A binder that docks against a mix of strand, helix and loop has to replace the water around exposed backbone groups with hydrogen bonds of its own, while accommodating both greasy and charged side chains. The surface posing that problem here belongs to a HIRAN domain-containing protein from a marine sediment metagenome, and the binder is a nanobody. No affinity has been measured: every structure and outcome below is a prediction.

Target sequence: MSAIESAIVGIKFHPGSHDKLLETKDGEPVALVRQPDNKYDPNAVACEIDGQMCGFVPADQAKTLAPDIDAGRRVTATLHGYNKLTIEVKDEPDRAAAE

Starting nanobody: QVQLVESGGGLVQAGDSLRLSCAASGRTSGLYAAGWFRQALGKEREFVAVIRLSGGSTYYTDSVKGRFTISRDNAKNTVYLQMNSLKPEDTAVYYCARAWNYYETGNSNTALYHYWGQGTQVTVSS

A model of the two together, with the target as the first chain:
């Protein structure tokens, strides 16, 4: 298990994102939504809170995180401060799902 | 630890409806996708439907579109599959599953699901 310190970027391009982030408490979960068909970045990882789009994981970190998510690894995120993320990556996927 | 329990399976006639339920227990925070898969005797497990638990978006395999509806009740930590106009080819063991991450292209690959139920049998006679 490893932890990565990251952030949400591109916040200003999503309606309502600033207010959503200001109202969200430290430690709340952030959904990481893979966009493999994103025409600008096939590694794109979107960040959502309560189903509301808030921005993206920075592209340089998404480059390493997207393969982990696509391999079935457990990748989770929590919000800290306005836009900081702690991202945890578990080492082994649950193999029971394959059968 | 997360446990998933399916219920609602049974023997029905073609044209009938069934509603499957999948109750989740344990630490489910951060599991953003819920899916249904099925496995007919002698066949590989196949994708049926997925729902994004945080936003309600859904995706279905072509053979069930218009007949099956996936839904959720987040307060009860339960996901449902409403199966209408059932056909003999829908006969299978139905499995629910949960994943940490949602894909905008749908979560049809079983390797992306981290927790699985034990399955419930659905048998559709002609």

Residues are numbered sequentially along each chain, with no antibody scheme. In the starting model, the binder's CDR3 runs along the target's L32 to D37 and also reaches its I69 to T76, with CDR1 and CDR2 making contacts alongside. Each round applies replacements to the template, the best design so far, and is judged against it.

Round 1 combines Y32N in CDR1 with A99G in CDR3. This form of the binder is predicted to grip the target less tightly. In the template, the binder's Y32 rests against the target's V30 and A31, while its A99 has no steady contact. The variant cannot be placed with confidence, so its contacts are unknown. Asparagine offers less nonpolar surface and glycine may loosen the loop, and either could be responsible.

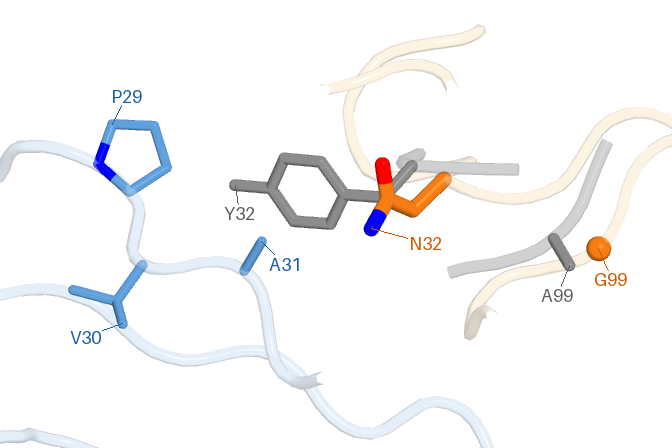
Y32N and A99G near the target's P29, V30 and A31, with old side chains gray, new ones orange and target residues blue. Only one of the repeated predictions is pictured each time, with dashes for its possible hydrogen bonds; the text counts only contacts that most of the models share.

Round 2 makes N101Y and Y103R in CDR3, and the computed affinity comes out behind. The binder's N101 hydrogen-bonds to the backbone of the target's L32 and V75 and touches I69. The binder's Y103 lies against the target's R34, P36, I69 and D70, hydrogen-bonding to the D70 side chain and nearby backbone. No reliable pose emerges for the variant. Both original residues combine packing with directional bonds, which differently shaped side chains probably struggle to reproduce.

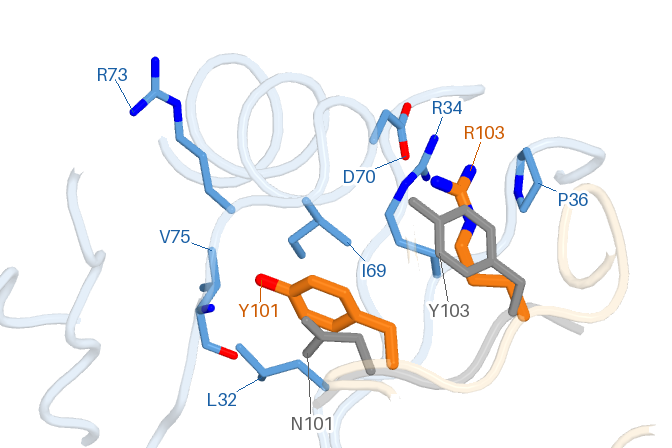
N101Y and Y103R laid onto the earlier pose, with the target's L32, R34, I69, D70 and V75.

Round 3 pairs Y32M with L112N in CDR3. Predicted affinity goes down. Methionine replaces the ring beside the target's V30 and A31, and a polar amide replaces the leucine that leans on the target's D70. With the binding mode now uncertain, lost packing is a plausible cause, but it cannot be assigned to either position.

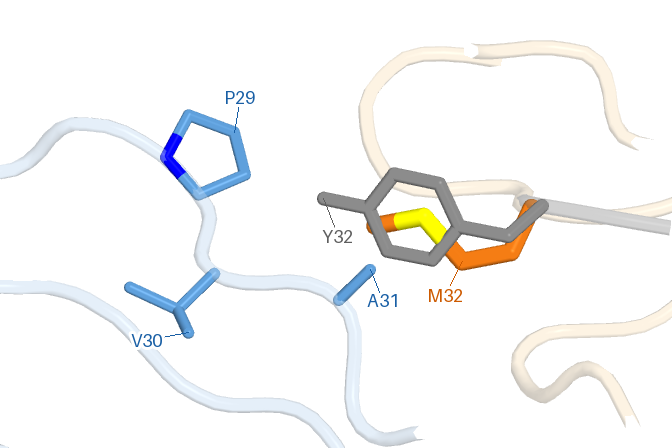
Y32M beside the target's P29, V30 and A31.

Round 4 tests Y103K alone, which makes for a worse binder in the model. Lysine might seem a natural partner for the target's acidic D70, yet the variant finds no convincing pose. Tyrosine also covers the target's P36 and I69 and sits against the positively charged R34. A flexible cation probably suits that mixed environment poorly, which would fit the arginine result in round 2 as well.

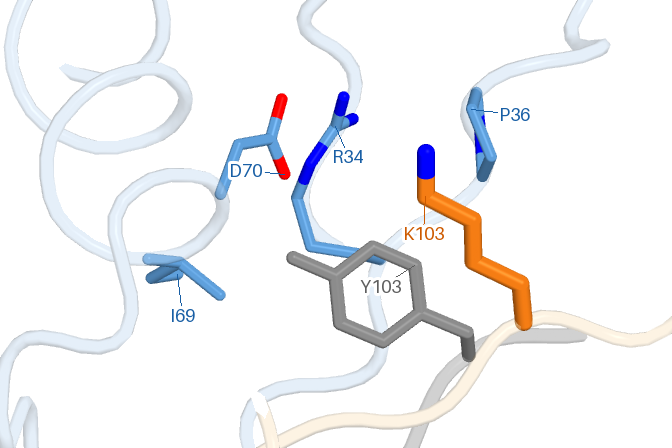
Y103K laid onto the earlier pose, among the target's R34, P36, I69 and D70.

Round 5 introduces Y32E and, in CDR3, Y115I. The modelled interaction is undermined. The binder's Y115 only grazes the target's R74, whereas glutamate at binder position 32 would put a charge where a ring meets the target's nonpolar V30 and A31. That mismatch is a reasonable suspect, though neither replacement is isolated and the variant's placement is unreliable.

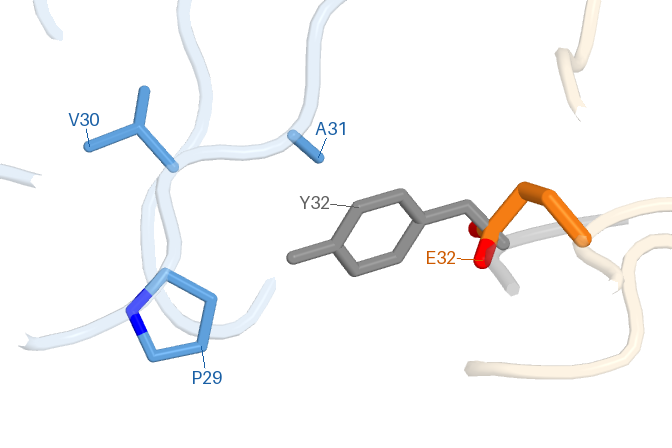
Y32E near the target's P29, V30 and A31.

Round 6 joins S54T in CDR2 to H114Q in CDR3, and binding is expected to diminish. The binder's S54 makes a backbone-to-backbone hydrogen bond with the target's G51. Its H114 bonds to the backbone of the target's G72 and packs against R74. Glutamine can hydrogen-bond but lacks a flat ring, and threonine adds a branch next to the backbone. Without a dependable pose, these remain possible explanations only.

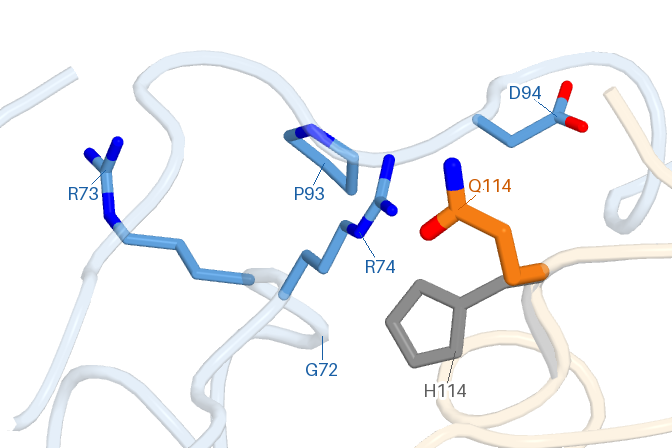
H114Q laid onto the earlier pose, beside the target's G72, R73 and R74.

Round 7 brings Y102W and E104T into CDR3. This form is predicted to grip the target far more tightly, and it becomes the template. Both positions keep their backbone pairing with the target's strand residue R34. The larger W102 ring adds packing on the target's V33. Glutamate at 104 contacted the target's V33 and Q35 but also lay close to the like-charged E48. Threonine gives up those contacts, removes the acid, and hydrogen-bonds to the target's D37 and the R34 backbone.

Nearby, the binder's Y32 shifts from the target's V30 to V33 and bonds to E48, while the binder's S54 trades its backbone bond with the target's G51 for a bond to the backbone of D50. Relief of repulsion and better coverage of V33 probably contribute, although their shares cannot be separated.

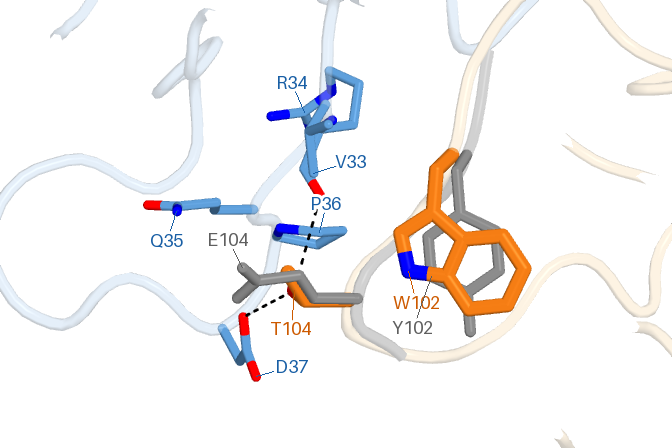
E104T and Y102W along the target's V33 to D37.

Round 8 makes N107S in CDR3, and the computed affinity comes out far behind. Neither side chain has a steady contact with the target. Elsewhere, the binder's Y32 loses its hold on the target's V33 and E48, the binder's S54 loses its bond to the target's D50, and the binder's H114 gains packing on the target's G72. These shifts do not clearly account for so large a drop. Asparagine may help hold the loop in shape.

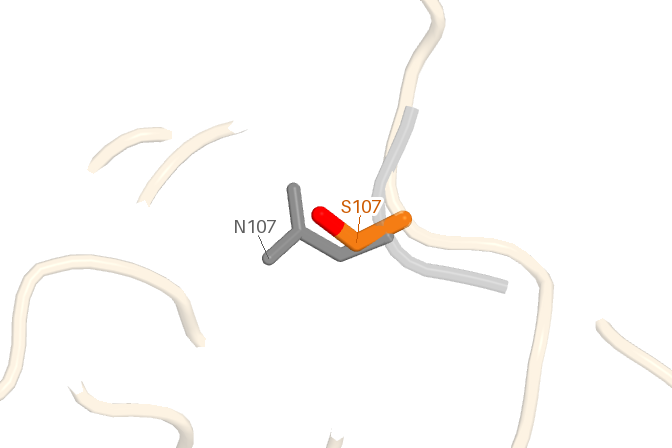
N107S, with no target residue close enough to be drawn.

Round 9 tries R52K in CDR2. Predicted affinity goes up, and lysine joins the template. Arginine formed a salt bridge with the target's E48 and a hydrogen bond to the G51 backbone, and lysine keeps only the salt bridge. The Y32 and S54 contacts that vanished in round 8 vanish here too, so their loss alone is a poor guide to the outcome. The slimmer cation may fit more easily, but the contacts do not explain the gain.

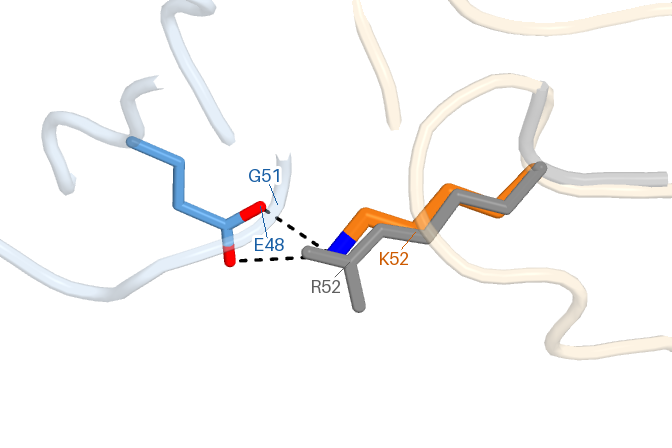
R52K with the target's E48 and G51.

Round 10 makes S29T in CDR1, giving an essentially unchanged binder in the model. Serine and threonine both merely brush the target's P29, so the added methyl group apparently has little to do. The template keeps serine.

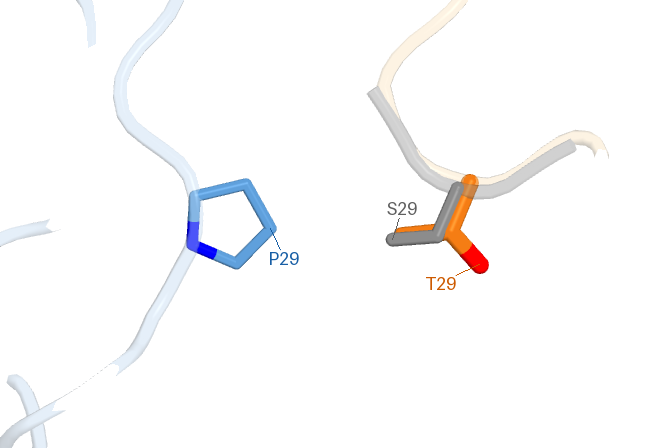
S29T next to the target's P29.

Round 11 tests S54D, and the predicted interaction is weakened. In the current template, this serine makes only glancing contact with the target's E48, D50 and G51. Aspartate places a negative charge close to E48, making repulsion the likely cause. A position that contributes little can still be costly when it carries an unsuitable charge.

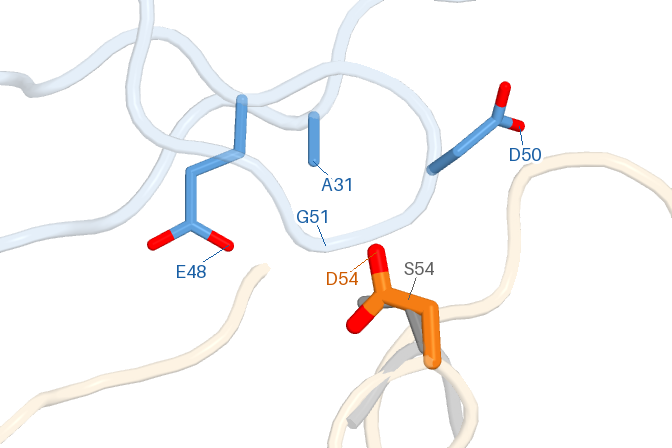
S54D facing the target's A31, E48, D50 and G51.

Round 12 combines Y32N with T104S, and binding is expected to be greatly diminished. The variant has no trustworthy pose. Serine retains a hydroxyl that could in principle bond to the target's R34 backbone and D37, but lacks the branching that helps threonine favor an extended backbone. Asparagine again removes the ring from the target's V30 and A31, so the drop cannot be pinned on serine.

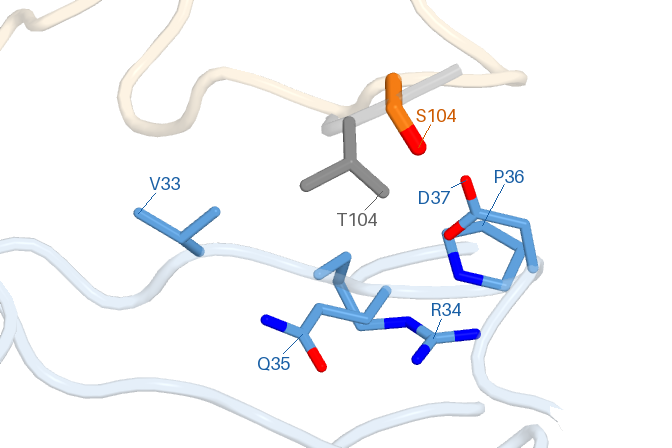
T104S laid onto the earlier pose, along the target's V33 to D37.

Round 13 makes N101W and L112V. This form is predicted to grip far less tightly, and it cannot be docked reliably. Tryptophan is much bulkier than the amide that bridges the backbones of the target's L32 and V75, and valine has less reach than leucine toward the target's D70. Taken with round 2, the result suggests that binder position 101 has little room for an aromatic ring, though both tests include another replacement.

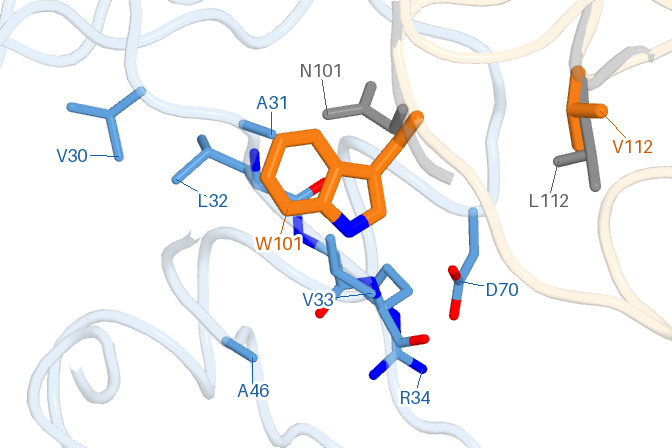
N101W and L112V laid onto the earlier pose, with the target's V30 to R34, A46 and D70.

Round 14 pairs Y32M with W100Q in CDR3, and the computed affinity falls behind. Methionine still touches the target's A31 but no longer V30. Glutamine packs against the target's R74 and T76, as tryptophan did, and the binder's H114 picks up packing on R74. Keeping the same partners need not mean keeping the same strength: both new side chains offer less flat surface than the rings they replace, which may explain the decline.

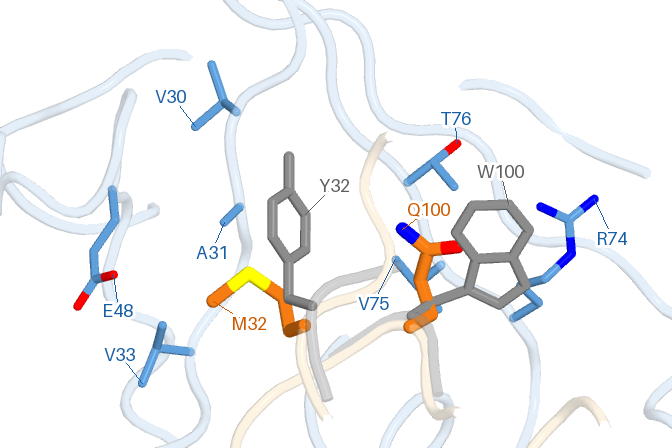
W100Q and Y32M with the target's V30, A31, R74 and T76.

Round 15 introduces Y103W and Y115W. Predicted affinity drops. At 103, tryptophan keeps the packing on the target's R34 and I69 and a hydrogen bond to D70, but loses the packing on P36 and D70 and the bonds to the I69 and D70 backbone. At 115, a faint contact with the target's R74 gives way to one with D94. The losses at 103 are the likelier cause, suggesting that this site needs the particular reach of the tyrosine hydroxyl as well as a ring.

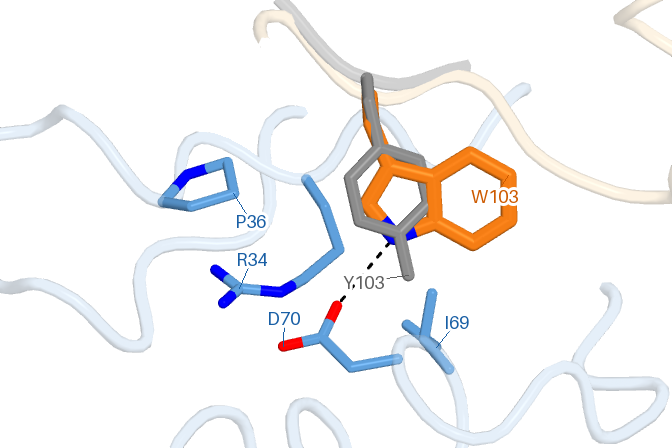
Y103W against the target's R34, P36, I69 and D70.

Round 16 makes T105N and Y113F in CDR3, which yields a better binder in the model and a new template. Threonine at 105 packed against the target's P36 and D37, whereas asparagine touches only P36, and the binder's T104 also loses its bond to D37. Neither ring at 113 contacts the target steadily. Meanwhile, the binder's Y32 regains packing on the target's V33 and both packs against and hydrogen-bonds to E48. The benefit may come indirectly from how the loop settles, and neither replacement can claim it alone.

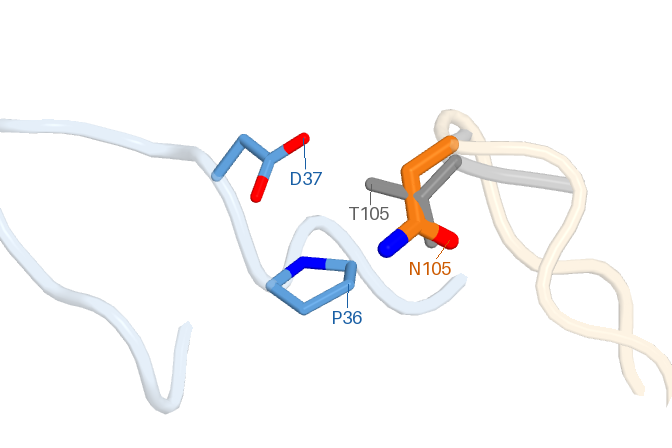
T105N beside the target's P36 and D37.

Round 17 combines W100S with H114K. The predicted interaction is severely undermined, leaving no credible pose. In the template, both binder rings lie against the target's R74, with W100 also covering T76 and H114 bonding to the G72 and R73 backbone. Serine removes most of that surface at 100, and lysine brings a positive charge near the arginines. Either could contribute, and the glutamine variants of rounds 6 and 14 are likewise consistent with a preference for rings here.

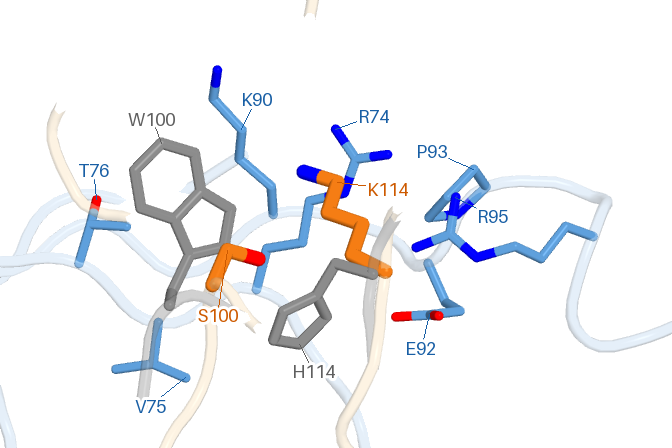
H114K and W100S laid onto the earlier pose, near the target's R74, V75 and T76.

The best design overall comes from round 16 and carries R52K, Y102W, E104T, T105N and Y113F. It is predicted to bind far better than the starting nanobody, with a confidently modelled interface.

Final nanobody: QVQLVESGGGLVQAGDSLRLSCAASGRTSGLYAAGWFRQALGKEREFVAVIKLSGGSTYYTDSVKGRFTISRDNAKNTVYLQMNSLKPEDTAVYYCARAWNWYTNGNSNTALFHYWGQGTQVTVSS

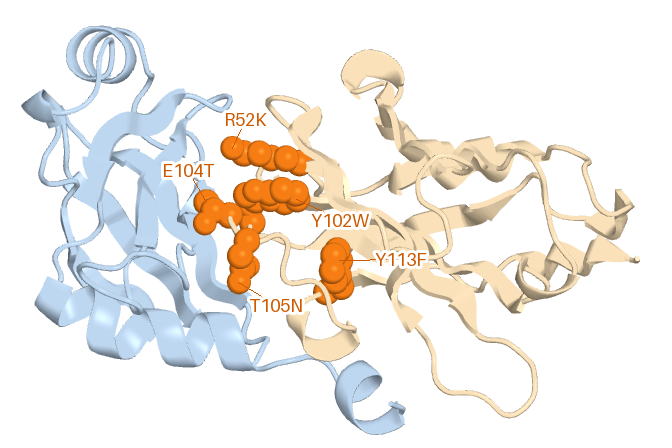
The final complex, with the target pale blue, the binder pale orange and side chains that differ from the start as orange spheres.

For this target, the predictions favor a CDR3 that pairs its backbone with the target's R34 through binder positions 102 and 104, with a large ring at 102 to cover the target's V33 and a small, uncharged threonine at 104. They favor a compact amide at binder position 101 to bridge the target's L32 and V75 backbones, and tyrosine at 103 to pack and hydrogen-bond around the target's I69 and D70. Near the target's E48, they favor lysine at binder position 52 and no acid at 54 or 104.

The binder's Y32, W100, L112 and H114 also appear worth keeping, for their contacts with the target's A31 and V33, T76, D70 and R74, although each is tested only alongside another replacement. The modelled results argue against a cation at binder position 103, bulk at 101, and smaller side chains in place of the interface rings. They also favor retaining the binder's N107, a reminder that a residue can matter without touching the target.